Antibody variants against a DUF6906 domain-containing protein

The target, a DUF6906 domain-containing protein: MLYHKRREKERRQIMRRGKKPTRKQKIRLGQAGLAPENWLVVKQKANGELIILNKYHDTIRVIPPLAG

The starting antibody Fv, numbered sequentially along each chain: VH: QVQLVQSGAEVKKPGASVKVSCKAFGYTFTNSLIHWVRQAPGQGLEWVGWILFDLGYTRYAQKFQGRVTMTRDTSISTAYMELSRLRSDDTAVYYCARELLYVPKVEISWGQGTMVTVSS VL: DIQMTQSPSSVSASVGDRVTIACQASQYIDNKLNWYQQRPGKAPQLLIYAASNLASGVPSRFSGSGSGTDFTLTINSLQPEDFATYYCQQDLSSVLTFGGGTKLEIK

Modelled complex:
Amino acid sequence: MLYHKRREKERRQIMRRGKKPTRKQKIRLGQAGLAPENWLVVKQKANGELIILNKYHDTIRVIPPLAG
Amino acid sequence: QVQLVQSGAEVKKPGASVKVSCKAFGYTFTNSLIHWVRQAPGQGLEWVGWILFDLGYTRYAQKFQGRVTMTRDTSISTAYMELSRLRSDDTAVYYCARELLYVPKVEISWGQGTMVTVSS
Amino acid sequence: DIQMTQSPSSVSASVGDRVTIACQASQYIDNKLNWYQQRPGKAPQLLIYAASNLASGVPSRFSGSGSGTDFTLTINSLQPEDFATYYCQQDLSSVLTFGGGTKLEIK
């Protein structure tokens, strides 16, 4: 019970590192086969790469820039 | 092909600190988590934590929180793990492991390991 | 946190035997389960990812199955080089959580 409260607090701190995807970012997430509502964007790099964080599983992934 | 080369073996006394390095050759650590995993003699693999190389964000296993610090130097593609207030049960081989974060492919590469011996 | 339970802790077998190793997750992890092989004095090497896919260069005598919480590694027709320790590892989160390991020894 107390353990769950600590884990929820830690998840909220991790979520502060990410923001809700913009419309264009949601499209890119969908094109990568991901459900956009499950992900936060931590950083869009200058080369177009997206660092993303899963809201529920503490999973970090990177979406490569669009081809071409 | 990624090659991860770790710093050499260390012998430490209880109460000291150790800093282990992990350097990538052939590739950079961009878009990667650098994990640290240890293995005490004759025992299983134990995750210590990770650092998100691009941004420097870290996550540590609860057991190590307050004693471990993970850092990196992006200019030389090197990650570091420092463990403080060492005790004899910290004696282990410490591995770095690189997880490439690209969707959809995931690839993990391991360093050769660094033996850390803590003895009085 | 996800816990991984592996059984048996060791198994003794002969060249040519079939061996099965089990792994159970403390919560649903879909197919996000990897298997590693570790030879003495060496770093772990990826064997199977996403429960059932062979990593590059892994012989077809290795196979993985399962989903959800219960997973199995099977080695058909054991070879001398297969005597090693095997670990399962959950891949749902970015935390590398390993099972306790199964040491496969030559009989």

Nothing was measured at the bench: all structures and outcomes are computed predictions.

Round 1. The mutations were asparagine in place of heavy Leu33, leucine in place of heavy Tyr57 and threonine in place of light Asn53. Neither the variant nor the starting design, which remained the reference, was predicted to be the better binder. Leucine lay against target Arg17 as tyrosine had, suggesting that the ring was dispensable. Heavy position 33 lost only a glancing contact with target Ile60, and light position 53 stayed off the interface.

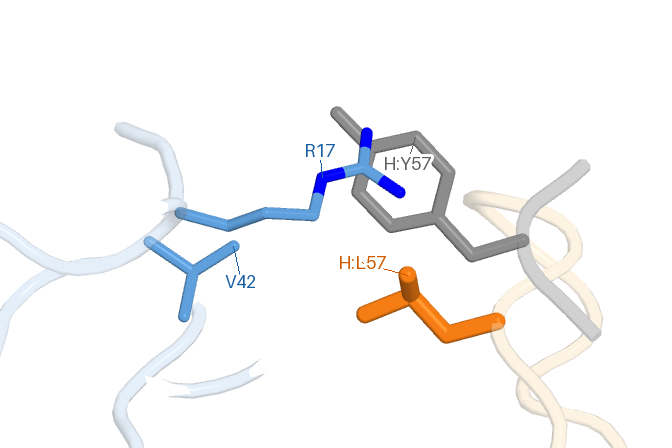
Leucine (new, orange) in place of heavy Tyr57 (old, gray), with target Arg17 and Val42 (blue). Each close-up shows one of several predicted models, with close polar atoms joined by dashes; the description keeps to bonds found in a majority of the models.

Round 2. With tyrosine in place of heavy Asn31, glutamate in place of heavy Leu101 and serine in place of light Leu92, the variant was expected to bind far more weakly than the reference. It could not be placed reliably. Heavy Asn31 had hydrogen-bonded to target Lys45 and Glu49, light Leu92 had rested on target His57, and heavy Leu101 had covered target Ile60, Arg61 and Val62. Burying a charge in that largely nonpolar patch may have contributed.

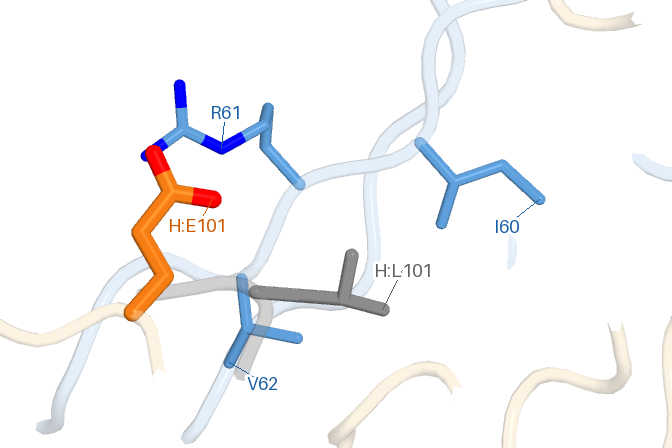
Glutamate in place of heavy Leu101, overlaid on the reference pose, with target Ile60, Arg61 and Val62.

Round 3. Carrying asparagine in place of heavy Leu33 and threonine in place of both heavy Arg59 and light Ser94, the antibody was predicted to attach far less firmly. No dependable pose emerged. Heavy Arg59 had formed a salt bridge with target Asp58, which a short, neutral threonine cannot supply, and light Ser94 had hydrogen-bonded to the backbone of target Ile60. Because the asparagine was tolerated in round 1, the threonines were likelier causes.

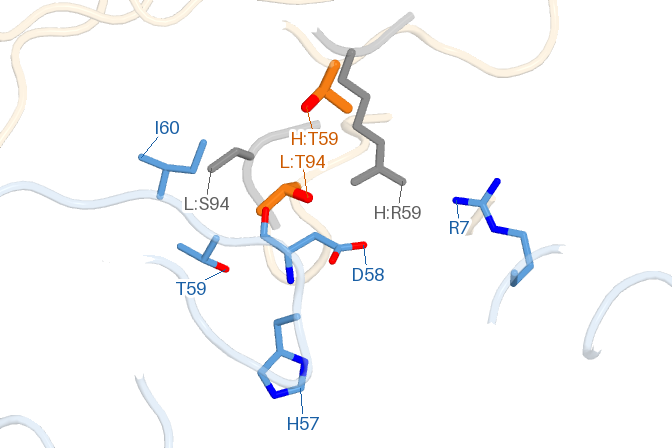
Threonine in place of light Ser94 and heavy Arg59, overlaid on the reference pose, with target Asp58 and Ile60.

Round 4. With leucine in place of light Ser93 and arginine in place of light Leu96, predicted affinity rose, and the variant became the reference. Leucine settled against target His57, which serine had only brushed. Neighbouring light Ser94 traded its hydrogen bond to target Ile60 for a backbone pairing with His57 and contact with target Asp58 and Thr59. The loop seemed better seated, although the arginine, without steady target contact, may have shared responsibility.

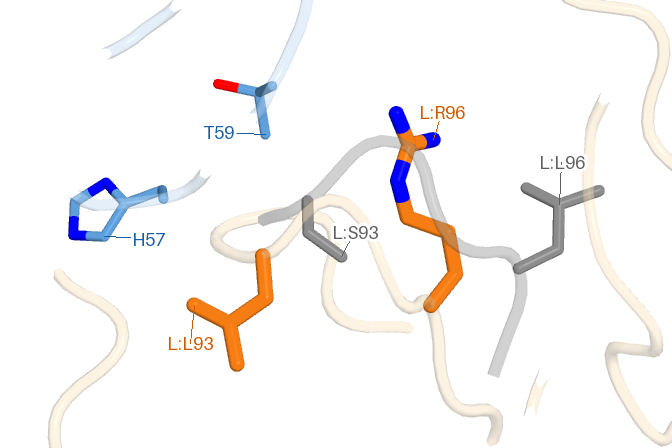
Leucine in place of light Ser93 and arginine in place of light Leu96, with target His57 and Thr59.

Round 5. Next came leucine in place of heavy Phe29, tyrosine in place of heavy Phe53 and glutamate in place of light Leu93. Of variant and reference, the variant was the better predicted binder, and all three mutations were kept. Glutamate exchanged the contact with target His57 for a salt bridge to target Arg7. An acid plausibly suited this basic target, but indirect effects of the heavy mutations, both outside the interface, could not be excluded.

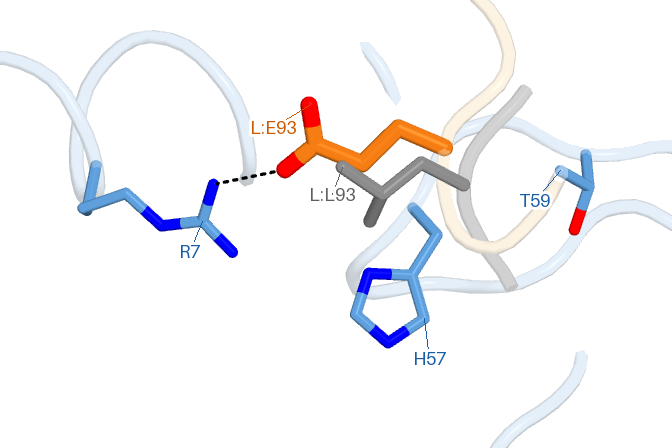
Glutamate in place of light Leu93, with target Arg7, His57 and Thr59.

Round 6. A variant with methionine in place of heavy Trp50 was expected to bind more weakly and was set aside. Tryptophan had pressed against target Ile60, whereas methionine held no lasting contact. The broad, rigid ring apparently covered that hydrophobic side chain as a slender, flexible one could not.

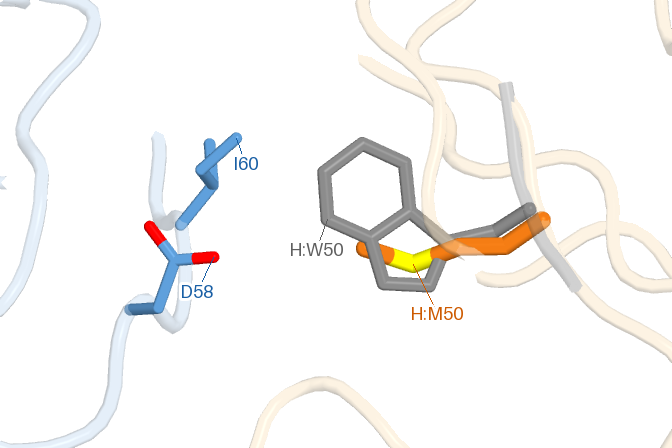
Methionine in place of heavy Trp50, with target Asp58 and Ile60.

Round 7. Carrying aspartate in place of heavy Leu101, methionine in place of heavy Tyr102 and threonine in place of light Ser94, the antibody was predicted to hold far less firmly. It adopted a different pose. Heavy positions 101 and 102 left the region around target Val62 for target His57 and Tyr56, while light position 94 moved to target Ala32. As in round 2, an acid at heavy 101 was a plausible but unproven cause.

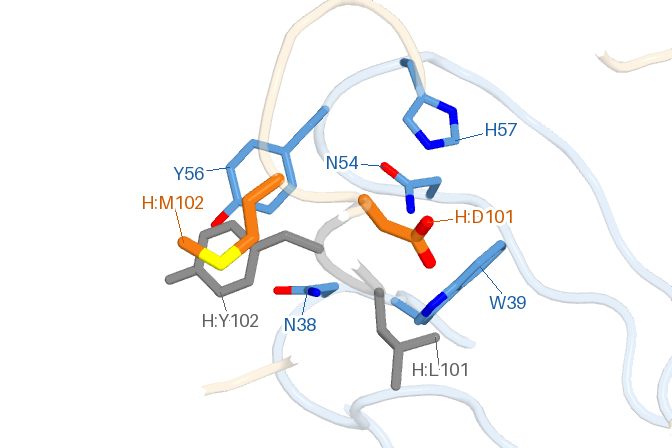
Aspartate in place of heavy Leu101 and methionine in place of heavy Tyr102, with the reference overlaid on the new pose near target Tyr56 and His57.

Round 8. With glycine in place of heavy Pro104, computed affinity rose, giving a new reference. Both residues merely grazed target Arg61, so the contacts did not explain the gain. Removing proline's backbone constraint may have let the CDR-H3 loop sit more comfortably.

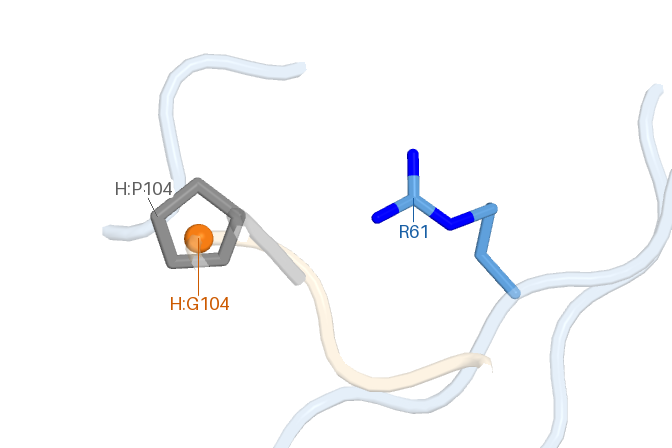
Glycine in place of heavy Pro104, with target Arg61.

Round 9. Between the reference and a variant with proline in place of light Ser94, the better predicted binder was the reference. Proline still touched target Asp58, but the backbone hydrogen bond to target His57 disappeared, probably because proline has no amide hydrogen to donate. The pose shifted, and heavy Arg59 lost its salt bridge to target Asp58.

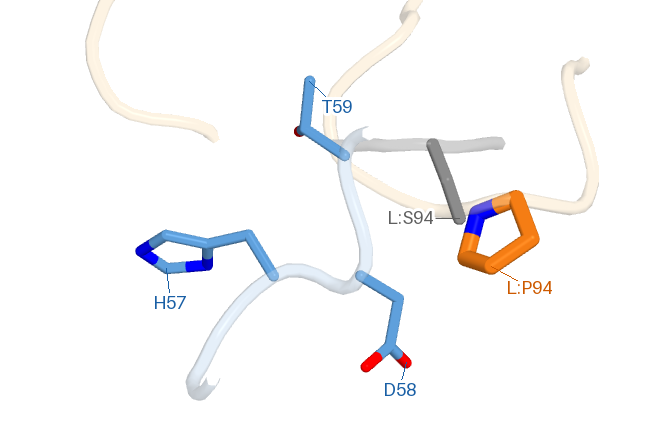
Proline in place of light Ser94, with target His57, Asp58 and Thr59.

Round 10. Phenylalanine in place of heavy Leu101 was expected to weaken binding greatly. Leucine had fitted against target Ile60, Arg61 and Val62 while its backbone hydrogen-bonded to that strand, but the variant had no trustworthy placement. Since both side chains are hydrophobic, this single mutation suggested that size and shape mattered too.

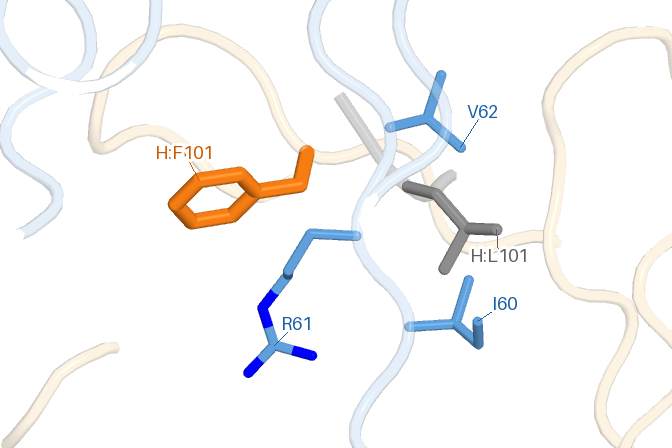
Phenylalanine in place of heavy Leu101, with target Ile60, Arg61 and Val62.

Round 11. Carrying aspartate in place of heavy Leu52, glutamine in place of heavy Gly104 and phenylalanine in place of light Leu92, the antibody was predicted to attach far less firmly. Its position on the target was uncertain. Aspartate replaced a nonpolar partner of target Ile60, glutamine removed glycine's flexibility, and phenylalanine added bulk where leucine had met target His57. Any of these could have hurt.

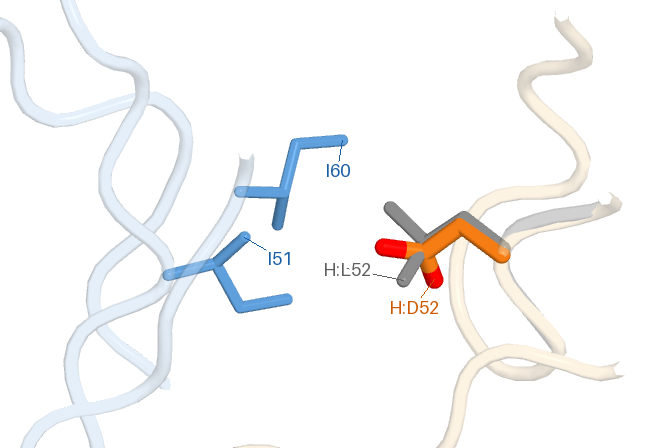
Aspartate in place of heavy Leu52, overlaid on the reference pose, with target Ile51 and Ile60.

Round 12. With serine in place of heavy Tyr57 and valine in place of heavy Tyr102, modelled affinity held about steady, and the reference stood. Valine lost the hydrogen bond to target Glu49 but preserved contact with target Val62 and Pro64, suggesting that nonpolar coverage mattered more than the hydroxyl. Serine gave up only a faint contact with target Val42.

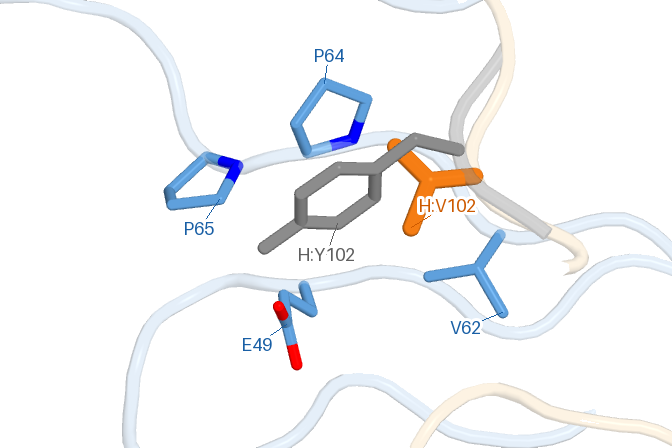
Valine in place of heavy Tyr102, with target Glu49, Val62 and Pro64.

Round 13. The mutations were glutamate in place of heavy Arg59 and tryptophan in place of heavy Val103. The reference was by far the better predicted binder. Glutamate paired with target Arg7, abandoning target Asp58, and tryptophan reached target Leu34 but left target Arg61. In the shifted pose, backbone hydrogen bonds from heavy Leu101 to target Arg61 and from light Ser94 to target His57 were lost. The new contacts apparently could not compensate.

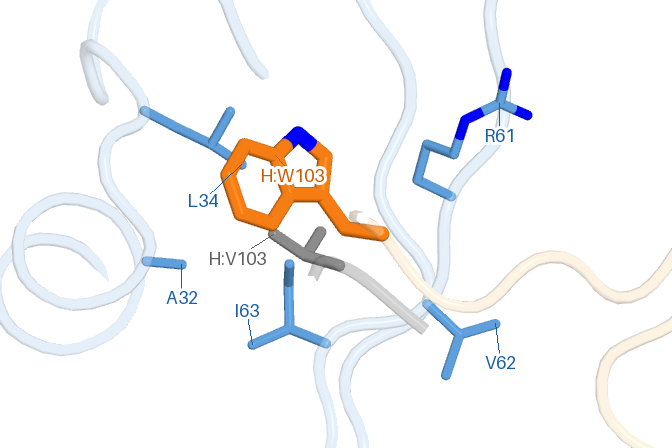
Tryptophan in place of heavy Val103, with target Leu34, Arg61 and Ile63.

Round 14. A variant with tyrosine in place of heavy Asn31 and glycine in place of heavy Asp54 was expected to bind far more weakly. Tyrosine only skimmed target Lys45 and Glu49, where asparagine had made hydrogen bonds, and glycine removed the salt bridge to the same lysine. Dismantling this polar cluster was the likely cost, though each mutation's share was unknown.

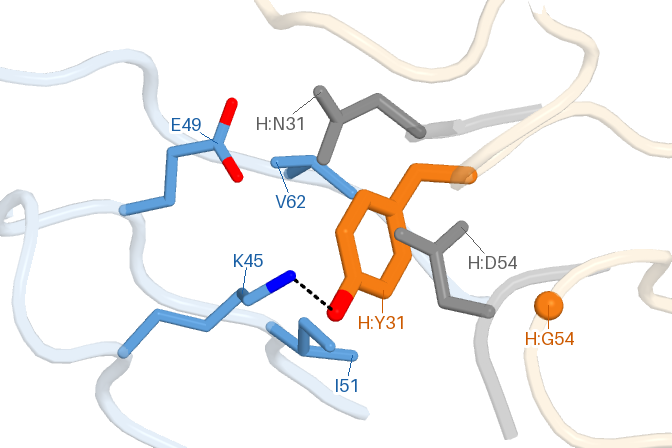
Tyrosine in place of heavy Asn31 and glycine in place of heavy Asp54, with target Lys45 and Glu49.

Round 15. Carrying tryptophan in place of both heavy Asp54 and heavy Tyr57, and phenylalanine in place of heavy Leu55, the antibody was predicted to attach less firmly. The larger rings added contacts with target Arg17, Val42 and Lys43. However, the salt bridge to target Lys45 vanished and heavy Trp50 came away from target Ile60, losses that seemingly outweighed the extra coverage.

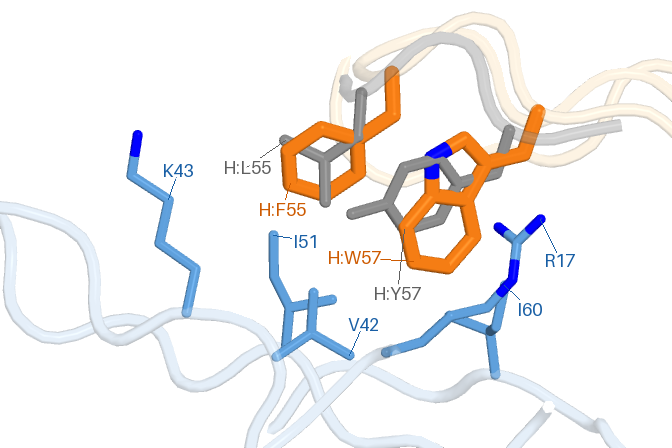
Phenylalanine in place of heavy Leu55 and tryptophan in place of heavy Tyr57, with target Arg17, Val42, Lys43, Ile51 and Ile60.

Round 16. With isoleucine in place of both heavy Leu55 and heavy Val103, and leucine in place of light Ser94, predicted affinity fell sharply. Heavy position 55 slid from target Ile51 to Lys43, and heavy 103 exchanged target Ile63 for Leu34. The shifted pose also broke the backbone pairing of light 94 with target His57 and the salt bridge of heavy Arg59. Together, the new shapes seemed to disturb the alignment along the target strand.

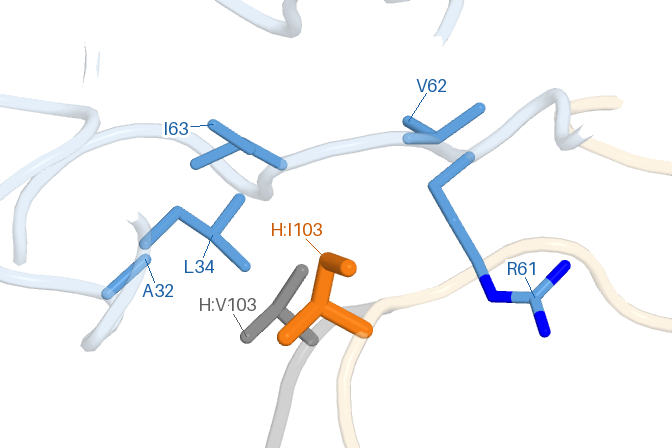
Isoleucine in place of heavy Val103, with target Leu34, Arg61 and Ile63.

Round 17. This variant had alanine in place of heavy Leu33, phenylalanine in place of heavy Leu52 and serine in place of light Glu93. Neither design was the clearly better predicted binder, so the reference stayed. Phenylalanine kept contact with target Ile60 and reached target Ile51, while heavy Leu101 lost its packing against target Val62. Heavy position 33 stayed clear of the target. Light Glu93 had no steady salt bridge in this reference, so serine probably sacrificed little.

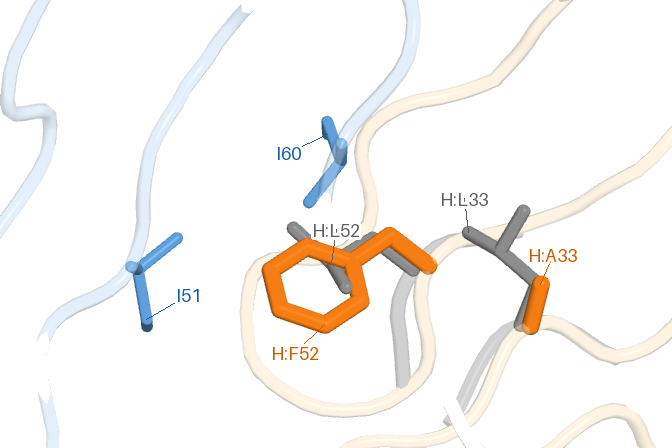
Phenylalanine in place of heavy Leu52 and alanine in place of heavy Leu33, with target Ile51 and Ile60.

Round 18. With tyrosine in place of heavy Asn31 and serine in place of heavy Tyr57, the variant was expected to bind far more weakly. The pose shifted, and tyrosine hydrogen-bonded to target Asn47 and Glu49 but missed target Lys45. The serine had been tolerated in round 12, which pointed to the bulky tyrosine as the likelier cause.

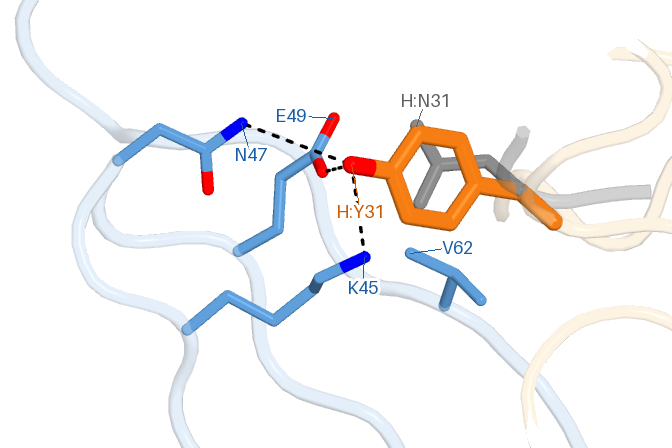
Tyrosine in place of heavy Asn31, with target Lys45, Asn47, Glu49 and Val62.

The best design overall came from round 8 and was predicted to bind far better than the start. It carried heavy Leu29, Tyr53 and Gly104, with light Glu93 and Arg96.

Its sequence: VH: QVQLVQSGAEVKKPGASVKVSCKAFGYTLTNSLIHWVRQAPGQGLEWVGWILYDLGYTRYAQKFQGRVTMTRDTSISTAYMELSRLRSDDTAVYYCARELLYVGKVEISWGQGTMVTVSS VL: DIQMTQSPSSVSASVGDRVTIACQASQYIDNKLNWYQQRPGKAPQLLIYAASNLASGVPSRFSGSGSGTDFTLTINSLQPEDFATYYCQQDLESVRTFGGGTKLEIK

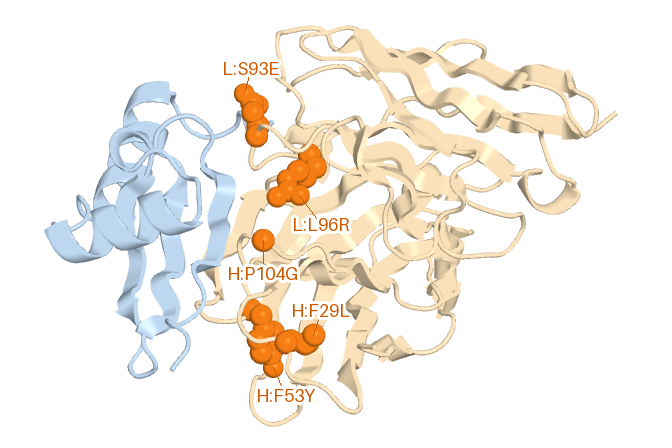
The final complex, with the target pale blue, the antibody pale orange and side chains that differ from the start as orange spheres.

The predictions favored an antibody aligned along the target from His57 to Pro64, with heavy Leu101 and Val103 pairing backbones with target Val62, and light Ser94 doing so with target His57. They preferred leucine at heavy 101, a compact valine at heavy 103, serine at light 94 and glycine over proline at heavy 104. Nonpolar cover came from heavy Trp50 and Leu52 on target Ile60, heavy Leu55 on target Ile51 and light Leu92 on target His57. The favored polar partners were heavy Arg59 for target Asp58, heavy Asp54 for target Lys45, and heavy Asn31 for target Lys45 and Glu49. Heavy positions 33 and 57 appeared permissive, and heavy 52 and 102 accepted another hydrophobic residue.

Single mutations argued against phenylalanine at heavy 101, methionine at heavy 50 and proline at light 94. Combined mutations argued, less certainly, against acids at heavy 52, 59 or 101, tyrosine at heavy 31, and added bulk that cost a salt bridge or backbone pairing.